# Redesigning a Nanobody Against a Microbacteriaceae ATPase

The target is an ATPase from Microbacteriaceae, possibly a single domain of the full protein.

Target sequence: MLEDLVVTSTVEIDASAERVWAVVTDPEAAREYLFGTNLDADWTVGGALRWSGEWQGRPYEDHGTVLEIDPPRRLVHTHFSPRRTSGLEPDDHHTLTWTLEGSSDGPTTLSLSQDNNATPESAAHAKGVWDSLVAKVKEIAERA

Starting nanobody, numbered sequentially along the chain: EVQLVESGGGLVQAGGSLRLSCVASGITVSNYSFAWYRQPPGNERDWVATIMYSWLFYADSVKGRFTVSRDNAKNTLYLQMNSLEPEDTATYYCWDEDTNIWGQGTLVTVSS

Predicted structure:
Amino acid sequence: MLEDLVVTSTVEIDASAERVWAVVTDPEAAREYLFGTNLDADWTVGGALRWSGEWQGRPYEDHGTVLEIDPPRRLVHTHFSPRRTSGLEPDDHHTLTWTLEGSSDGPTTLSLSQDNNATPESAAHAKGVWDSLVAKVKEIAERA
Amino acid sequence: EVQLVESGGGLVQAGGSLRLSCVASGITVSNYSFAWYRQPPGNERDWVATIMYSWLFYADSVKGRFTVSRDNAKNTLYLQMNSLEPEDTATYYCWDEDTNIWGQGTLVTVSS
């Protein structure tokens, strides 16, 4: 039996889709909702994404590629970490899908989905992390 | 060789507190990401909490009651469990994301 290996985190945000989109794609805002991780992004189809930071004096860097981008409604990109190798599929890439739905004045329903979760346990862990991330996006987007 | 060894489980009354430990060897607990899971009797393993770098994430069912932490000097992860309920009865496991290694588990029984 095939398991559903996609997790989705969803929040309703009291802001327009354009405002939410601006938060999601702004490197300054991303540093905040990515819990201090720096984002360097080329927001074009085929563009590179790099997530970087430092933990206890050691740098880390994750990579991705923009697959689809349709402002202010849809962003699809990959993510992989060169450091994560054990216990996962040989192909450690995830595809993340962001969707923004709602009227032009808000509210906006923001969803973030991640595929390729190797086990139900890994899926639950990922959903817990992404739930916190989209809650932070909501917090930032609702600032006056 | 990477090993994770849980301890601190036992029998506790509802409303009580318990602290679980997970001692790591072959890796350091300052590493990227560790998590706690629990498996209630006859059920699947459920995610409880994650510590990722300095970031803390909790399942809704335990928020406000459970706290995950690490002690680098002892190479040990902790799960502090307060306001325990009978539904918290399970075998608790720690897990290292980078190596996908699990501990053996420690049983927590919460009596009403």
């Amino acid at each position: 039996m095939l398991e559903d290996l996609v997790v989705t985190s969803t929040v309703e945000i009291d802001a327009s889709a354009e405002r939410v989109w601006a938060v999601v794609t702004d490197p300054e805002a991303a540093r905040e909702y990515l819990f201090g991780t720096n984002l360097d992004a080329d927001w074009t189809v085929g563009g590179a994404l790099r997530w970087s930071g430092e933990w206890q004096g050691r740098p880390y860097e994750d990579h991705g590629t923009v697959l689809e981008i349709d402002p202010p409604r849809r962003l699809v990109h990959t993510h992989f970490s060169p450091r994560r190798t054990s216990g996962l599929e040989p192909d450690d890439h995830h595809t993340l899908t962001w969707t923004l739905e709602g009227s032009s004045d808000g509210p906006t329903t923001l969803s973030l989905s991640q595929d390729n979760n190797a086990t139900p346990e890994s899926a639950a862990h990922a959903k817990g992390v992404w739930d916190s991330l989209v809650a932070k996006v909501k917090e930032i987007a609702e600032r006056a | 060789e990477v090993q994770l060894v849980e301890s601190g489980g036992g029998l506790v009354q509802a409303g009580g507190s318990l602290r679980l430990s997970c001692v790591a060897s072959g890796i350091t607990v300052s590493n990227y990401s560790f998590a706690w899971y629990r498996q209630p009797p006859g059920n699947e393993r459920d995610w409880v909490a994650t510590i990722m770098y300095s970031w803390l994430f909790y399942a809704d069912s335990v928020k406000g009651r459970f706290t995950v932490s690490r002690d680098n000097a002892k190479n040990t992860l902790y799960l502090q469990m307060n306001s325990l309920e009978p539904e918290d009865t399970a075998t608790y496991y720690c897990w290292d994301e980078d190596t996908n290694i699990w501990g053996q588990g420690t049983l927590v029984t919460v009596s009403s």

Every structure and every binding result below is computed, not measured in a lab.

## 1. N31L + S54E

Binding to the target is what is examined for the N31L + S54E variant, and the predicted result is a loss relative to the parent. The parent stays as it was.

Position 31 sits in CDR1, where the binder's Asn31 has only slight contact with the target's Trp55. Leu31 lies against the target's Arg58 instead. Position 54 is in CDR2, and both Ser54 and Glu54 rest on Trp55. A likely problem is that leucine offers a charged arginine no polar partner, but the two mutations are not separated here.

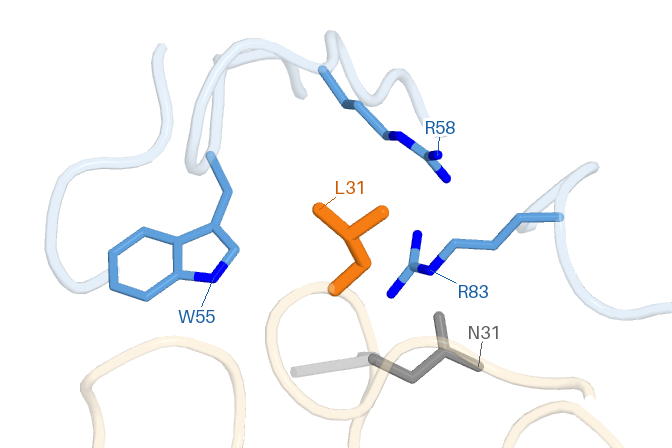
Close-up of N31L near target residues Trp55, Arg58 and Arg83, with the old side chain in gray, the new one in orange and the target in blue. Throughout, dashed lines are the polar contacts of just the one model drawn; the text goes by what most predictions agree on, which may be fewer bonds.

## 2. T50L + Y53L + F57E

Basically, T50L + Y53L + F57E pushes predicted binding sharply downward, so the parent is kept.

All three positions are in CDR2. In the parent, Thr50 hydrogen-bonds to the target's His125 and touches it closely, Tyr53 lies over Trp55 and Tyr60, and Phe57 nestles against Phe35, Val129 and Ser132. For the variant, the model finds no placement it can trust, so the new contacts can't be read. One plausible cause is the negative charge of Glu57 facing the largely nonpolar surface of Phe35 and Val129, though any of the three may contribute.

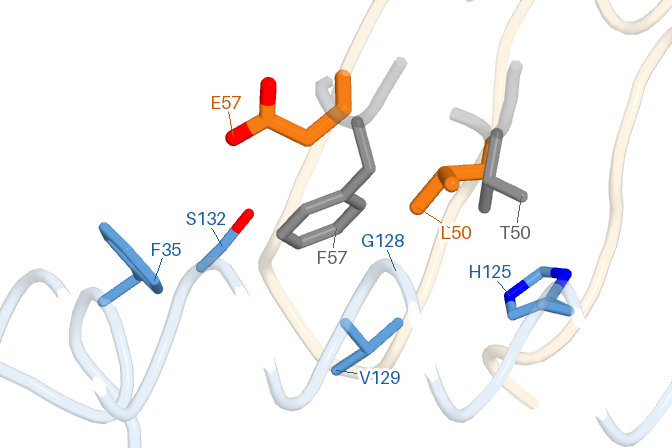
Close-up of F57E and T50L near target residues Phe35, His125, Gly128, Val129 and Ser132.

## 3. S33T + W55Y + E97Y

The S33T + W55Y + E97Y variant is built from the parent. Toward the target, it is predicted to be the stronger binder, and all three mutations carry forward into a new parent.

In CDR1, Thr33 keeps the faint contact with His125 that Ser33 had. In CDR2, Trp55 hydrogen-bonds to the backbone of the target's Phe35 and stacks against that residue; Tyr55 keeps both contacts and adds a hydrogen bond to the backbone of Gly36. In CDR3, Glu97 both hydrogen-bonds to His125 and leans on it, while Tyr97 only leans on it. The binder's unchanged Tyr32 also settles on the target's Trp55. The extra hydrogen bond from Tyr55 may help, but the gain belongs to the trio.

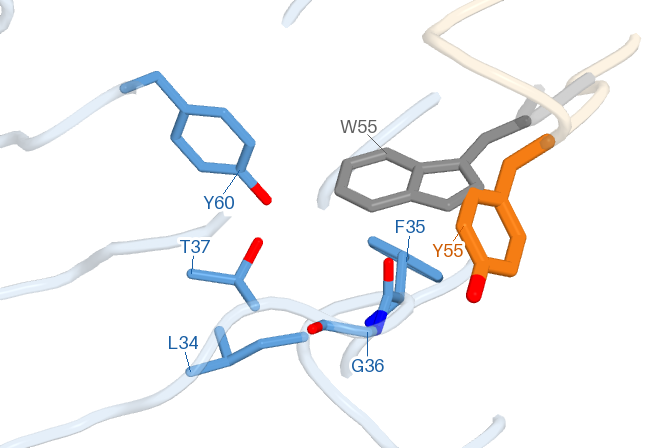
Close-up of W55Y near target residues Leu34, Phe35, Gly36, Thr37 and Tyr60.

## 4. Y53M + F57H + Y97G

Binding to the target is what is examined for the Y53M + F57H + Y97G variant, and the prediction is a large loss relative to the parent, which stays in place.

The parent's Tyr53 covers Trp55 and Tyr60, Phe57 sits against Phe35, Val129 and Ser132, and Tyr97 rests on His125. After the mutations, no dependable binding pose emerges. Glycine has no side chain with which to replace tyrosine's contact at 97, which may be part of the cost. The shares of Met53 and His57 remain unknown.

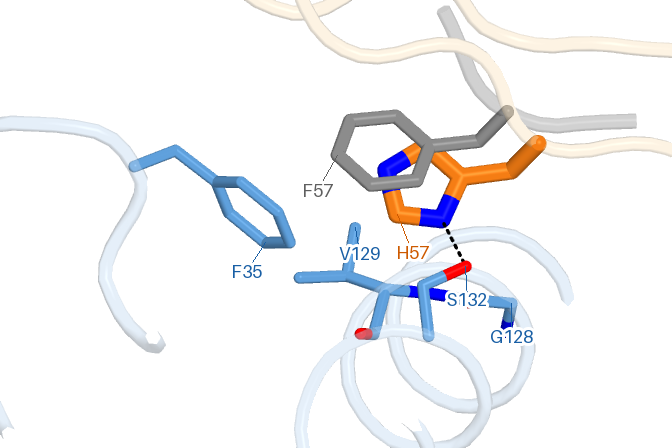
Close-up of F57H near target residues Phe35, Gly128, Val129 and Ser132.

## 5. N31R + F57W

Basically, N31R + F57W pushes binding far downward in the predictions, and neither mutation is kept.

Asn31, in CDR1, now hydrogen-bonds to the target's Arg58. Phe57, in CDR2, still fills its place beside Phe35, Val129 and Ser132. The variant's pose is too uncertain to show what replaces these contacts. Arg31 would probably bring a positive charge close to the positive Arg58, an unfavorable pairing. Trp57 stays aromatic but is bulkier than phenylalanine, and its effect can't be told apart from that of Arg31.

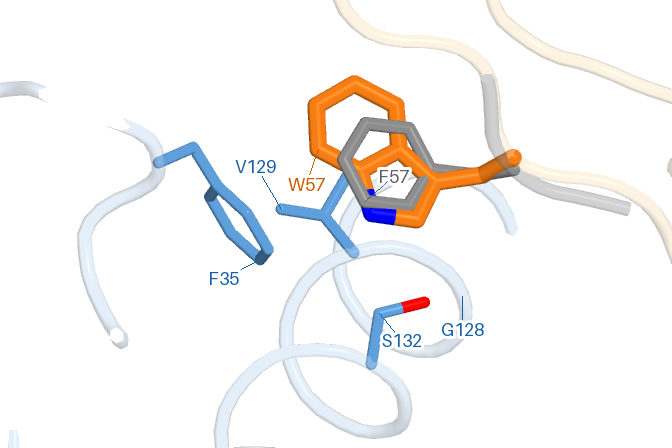
Close-up of F57W near target residues Phe35, Gly128, Val129 and Ser132.

## 6. Y97K

The Y97K variant is built from the parent. Toward the target, it is predicted to be the weaker binder, so Tyr97 stays.

This is a single mutation, so the result belongs to position 97 in CDR3. Tyr97 lies against His125, and Lys97 still does. The neighboring Trp95 of the binder even picks up contact with the target's Ser122. Contact alone therefore doesn't explain the loss; a reasonable inference is that lysine's flexible, charged chain is a poorer partner for His125 than tyrosine's aromatic ring.

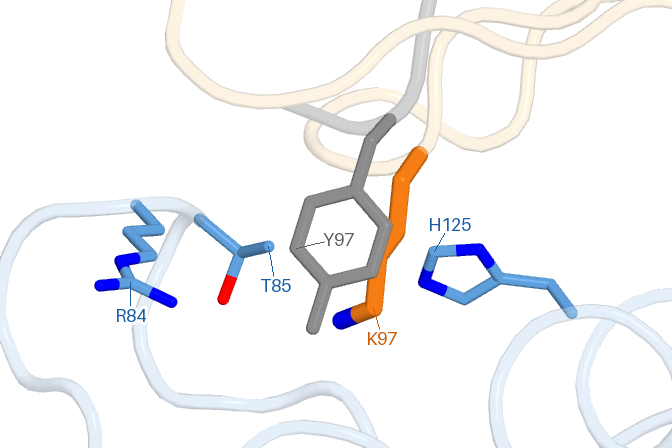
Close-up of Y97K near target residues Arg84, Thr85 and His125.

## 7. Y32F + Y53P + F57A

Binding to the target is what is examined for the Y32F + Y53P + F57A variant, and the expected result is a heavy loss relative to the parent. The parent is unchanged.

In CDR1, Tyr32 rests on the target's Trp55 and Arg83. In CDR2, Tyr53 covers Trp55 and Tyr60, while Phe57 sits against Phe35, Val129 and Ser132. The variant yields no pose firm enough to compare. Alanine is much smaller than phenylalanine and would likely leave the nonpolar patch around Phe35 and Val129 poorly covered, but Phe32 and Pro53 could matter as well.

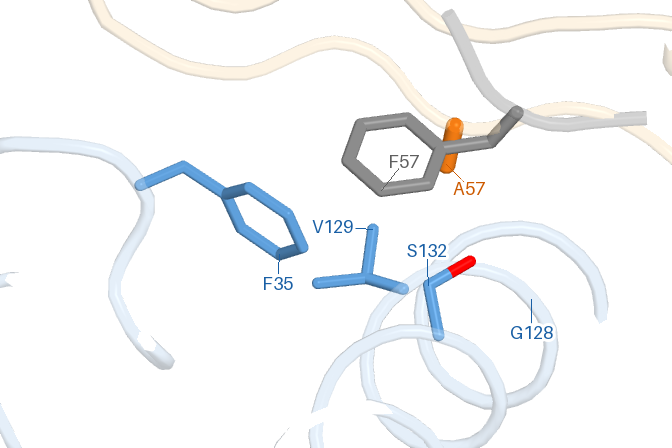
Close-up of F57A near target residues Phe35, Gly128, Val129 and Ser132.

## 8. Y53R

Basically, Y53R pushes predicted binding upward, and Arg53 joins the parent.

The mutation stands alone, so the gain can be assigned to position 53 in CDR2. Tyr53 only rests on the target's Trp55 and Tyr60. Arg53 keeps both of those contacts and adds hydrogen bonds to the backbone of Phe35 and to Thr37. Nearby, the binder's Tyr55 gives up its own hydrogen bond to the Phe35 backbone. The likely advantage is that arginine combines a long chain, able to lie along aromatic residues, with a polar end that can hydrogen-bond.

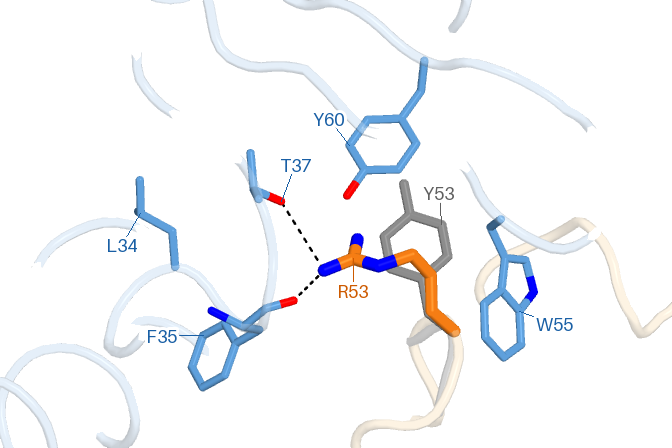
Close-up of Y53R near target residues Leu34, Phe35, Thr37, Trp55 and Tyr60.

## 9. R53F + Y55F

The R53F + Y55F variant is built from the parent. Toward the target, it is the weaker binder by prediction, and both mutations are dropped.

Phe53 still lies on Trp55 and Tyr60 but loses Arg53's hydrogen bonds to the Phe35 backbone and Thr37. Phe55 stays against Phe35, just as Tyr55 did. The binder's Asn31 gains hydrogen bonds to Trp55, through its backbone, and to Arg58. Those gains don't appear to make up the difference, perhaps because phenylalanine's side chain cannot hydrogen-bond where arginine's does.

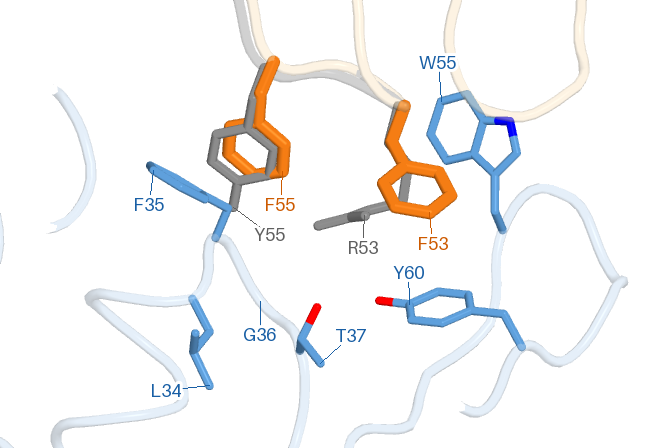
Close-up of R53F and Y55F near target residues Leu34, Phe35, Gly36, Thr37, Trp55 and Tyr60.

## 10. R53L + D98K

Binding to the target is what is examined for the R53L + D98K variant, and the forecast is a large loss relative to the parent, which is retained.

Arg53 hydrogen-bonds to the Phe35 backbone and Thr37 while covering Trp55 and Tyr60. Asp98, in CDR3, makes light contact with the target's Arg84, Thr85 and Ser86. The model no longer commits to a pose once both change. Lys98 would likely set a positive charge near Arg84, where aspartate offers a negative one. Leu53, which cannot hydrogen-bond through its side chain, may be equally to blame.

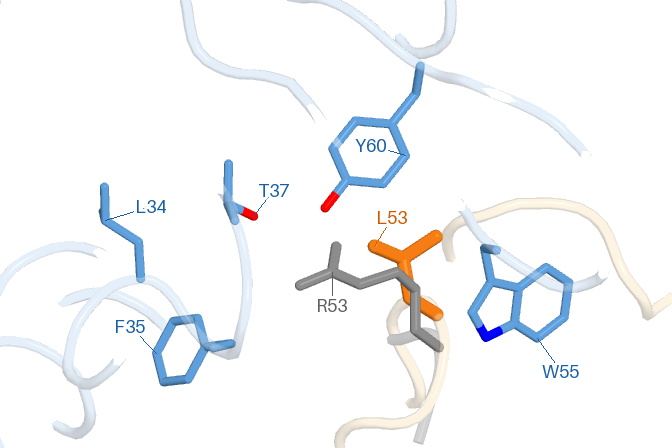
Close-up of R53L near target residues Leu34, Phe35, Thr37, Trp55 and Tyr60.

## 11. Y32V + T50K

Basically, Y32V + T50K pushes binding strongly downward, as modelled, and the parent stands.

In this parent, Tyr32 has only marginal contact with the target's Arg58. Thr50 is more engaged, with a hydrogen bond to His125 and close packing against it. The variant's position on the target is left unresolved. Lys50 is longer than threonine and charged, so it may not fit the same space beside His125, but the pair is tested only together.

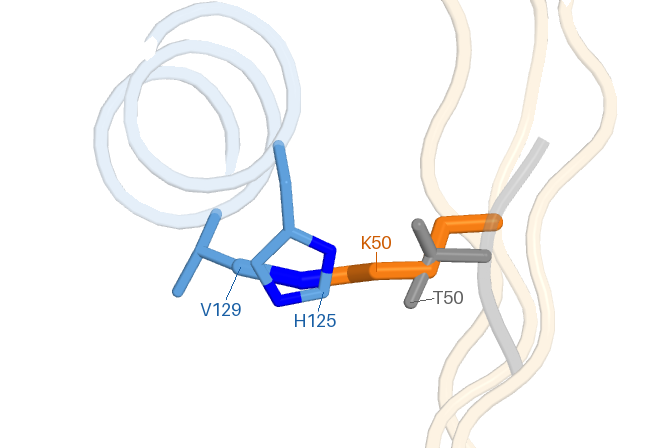
Close-up of T50K near target residues His125 and Val129.

## 12. S30F + R53S + D98N

The S30F + R53S + D98N variant is built from the parent. Toward the target, it is predicted to be much the weaker binder, and nothing is carried forward.

Ser30, in CDR1, hydrogen-bonds to Trp55 through its backbone and also to Gln56. Arg53 has its hydrogen bonds to the Phe35 backbone and Thr37, and Asp98 lightly meets Arg84, Thr85 and Ser86. No trustworthy interface is predicted for the variant. Serine at 53 is polar but short, so it probably can't reach all that arginine does. Phe30 and Asn98 may add to the damage.

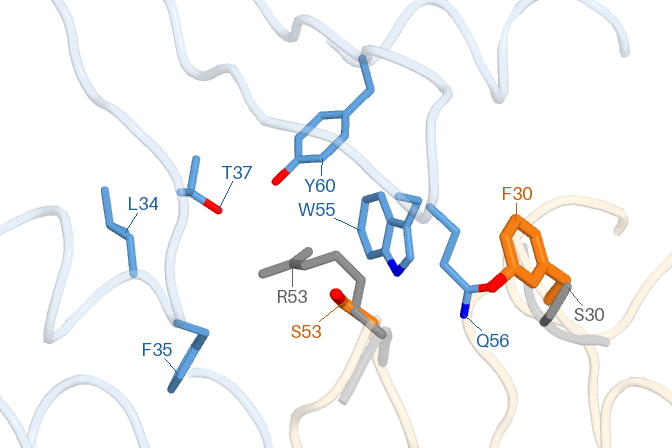
Close-up of R53S and S30F near target residues Leu34, Phe35, Thr37, Trp55, Gln56 and Tyr60.

## 13. R53I + T99I

Binding to the target is what is examined for the R53I + T99I variant, and the computed result is a large loss relative to the parent. Arg53 and Thr99 remain.

Here the contacts can be compared. Ile53 still covers Trp55 and Tyr60, and its backbone hydrogen-bonds to Trp55, but Arg53's bonds to the Phe35 backbone and Thr37 are gone. In CDR3, Thr99 has no steady target contact, and Ile99 only grazes Thr85 and Ser86. Tyr55 gains hydrogen bonds to the backbones of Phe35 and Gly36, while Ser30 loses its backbone bond to Trp55 and the binder's Met52 leaves Phe35. Isoleucine's lack of a polar group is a likely factor, though this mixed ledger doesn't fully explain so large a drop.

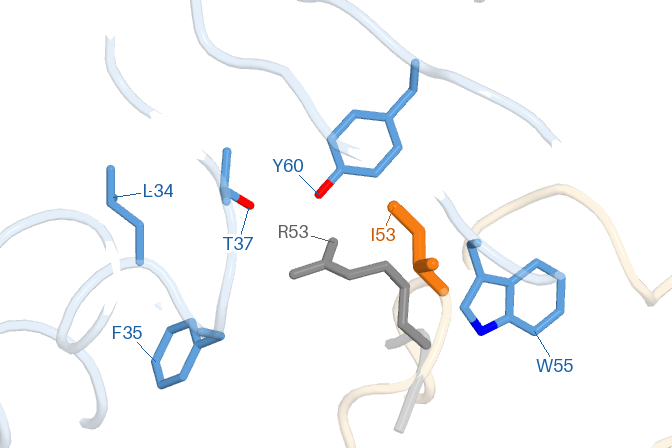
Close-up of R53I near target residues Leu34, Phe35, Thr37, Trp55 and Tyr60.

## 14. S30T + F57Y + W95L

Basically, S30T + F57Y + W95L pushes predicted binding steeply downward, and the parent holds.

Ser30 hydrogen-bonds to Trp55 and Gln56, Phe57 sits against Phe35, Val129 and Ser132, and Trp95, in CDR3, rests on His125. The variant has no well-defined pose. S30T and F57Y are modest changes, each keeping much of the original chemistry. W95L removes an aromatic ring beside His125, which may weigh more, but the trio doesn't settle the question.

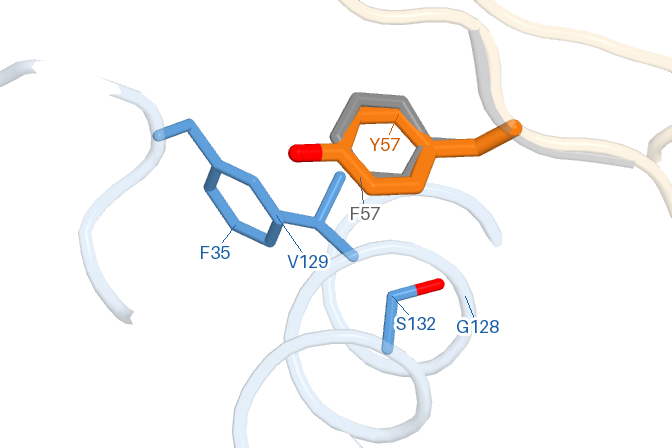
Close-up of F57Y, laid onto the earlier design's pose, near target residues Phe35, Gly128, Val129 and Ser132.

## 15. Y32D + N100D

The Y32D + N100D variant is built from the parent. Toward the target, it is the stronger binder in the predictions, and both mutations enter a new parent.

Tyr32 has only a loose contact with Arg58. Asp32 instead lies against the target's Arg83 and forms a salt bridge with it. In CDR3, Asn100 and Asp100 both rest on Ser86. Arg53 also gains a hydrogen bond to Tyr60. The opposite charges of Asp32 and Arg83 offer a natural explanation, although Asp100 may share the credit.

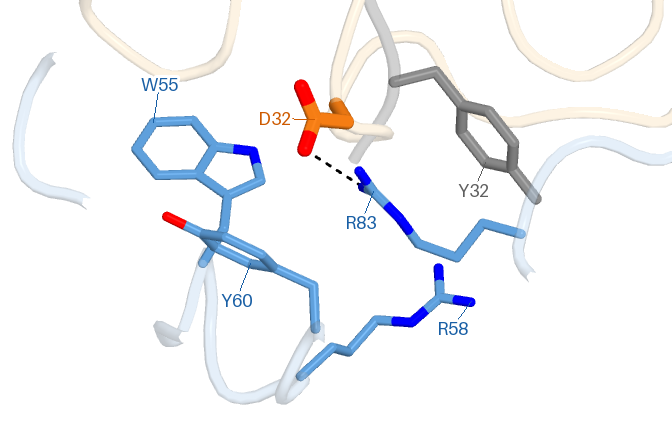
Close-up of Y32D near target residues Trp55, Arg58, Tyr60 and Arg83.

## 16. Y97D

Binding to the target is what is examined for the Y97D variant, and the predicted result is a large loss relative to the parent. Tyr97 is kept.

Tyr97 now hydrogen-bonds to Arg84 and lies against both Arg84 and His125. Asp97 forms a salt bridge with Arg84 but no longer reaches His125. Elsewhere, the binder's Trp95 also leaves His125, Tyr37 loses its hydrogen bond to the Glu121 backbone, and Arg45 loses its salt bridge with Glu121. One well-matched charge pair apparently doesn't compensate for the lost contacts.

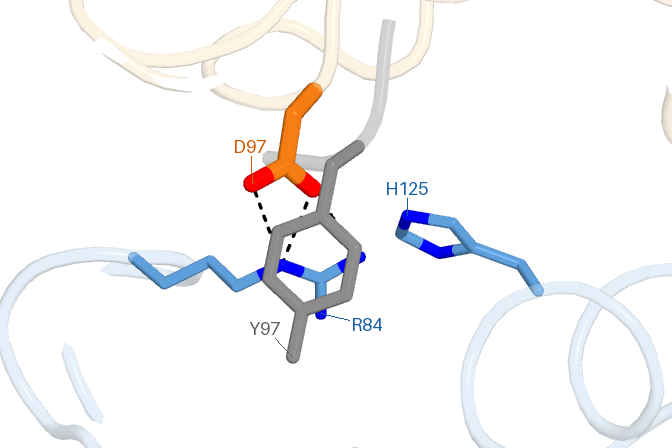
Close-up of Y97D near target residues Arg84 and His125.

## The final design

The best design overall is the variant from round 15, carrying Y32D, S33T, Y53R, W55Y, E97Y and N100D. It is predicted to bind far better than the starting nanobody, with a confidently modelled interface.

Final nanobody: EVQLVESGGGLVQAGGSLRLSCVASGITVSNDTFAWYRQPPGNERDWVATIMRSYLFYADSVKGRFTVSRDNAKNTLYLQMNSLEPEDTATYYCWDYDTDIWGQGTLVTVSS

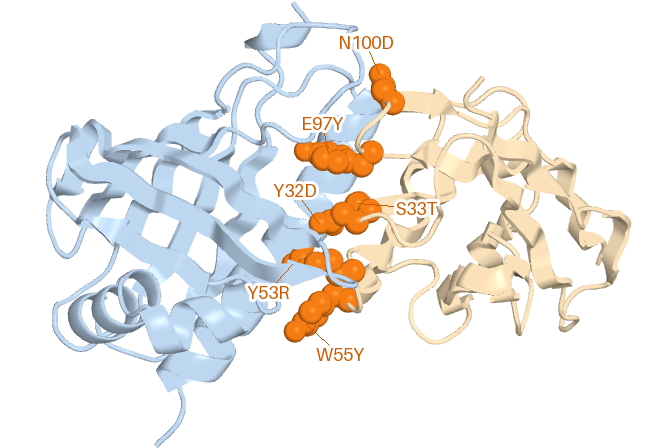
The whole final complex, with the target in pale blue, the binder in pale orange and the side chains that differ from the start as orange spheres.

## What this target wants from a binder

The predictions favor a long, polar side chain at position 53 that can also lie along aromatic residues. Arginine beats tyrosine there in a clean test, and phenylalanine, leucine, serine and isoleucine all appear in weaker variants, though always with companions.

Position 97 favors tyrosine, next to His125 and Arg84. Lysine and aspartate each fail alone in the predictions, so charge is no substitute for the aromatic ring.

Position 57 is best left as phenylalanine against Phe35, Val129 and Ser132. Glutamate, histidine, tryptophan, alanine and tyrosine all coincide with large predicted losses, but never in isolation.

The target's arginines reward attention to charge. An aspartate at 32 can pair with Arg83, while adding positive charge at 31 or 98, near Arg58 or Arg84, looks risky. Tyrosine at 55 suits the Phe35 and Gly36 edge. Keeping Ser30, Thr50 and Trp95 is the cautious choice, since their replacements were only tested in groups. The framework contacts from Tyr37, Arg45, Trp47 and Trp102 to the helices around Glu121 and His125 were never mutated; they are worth preserving, but their individual value remains open.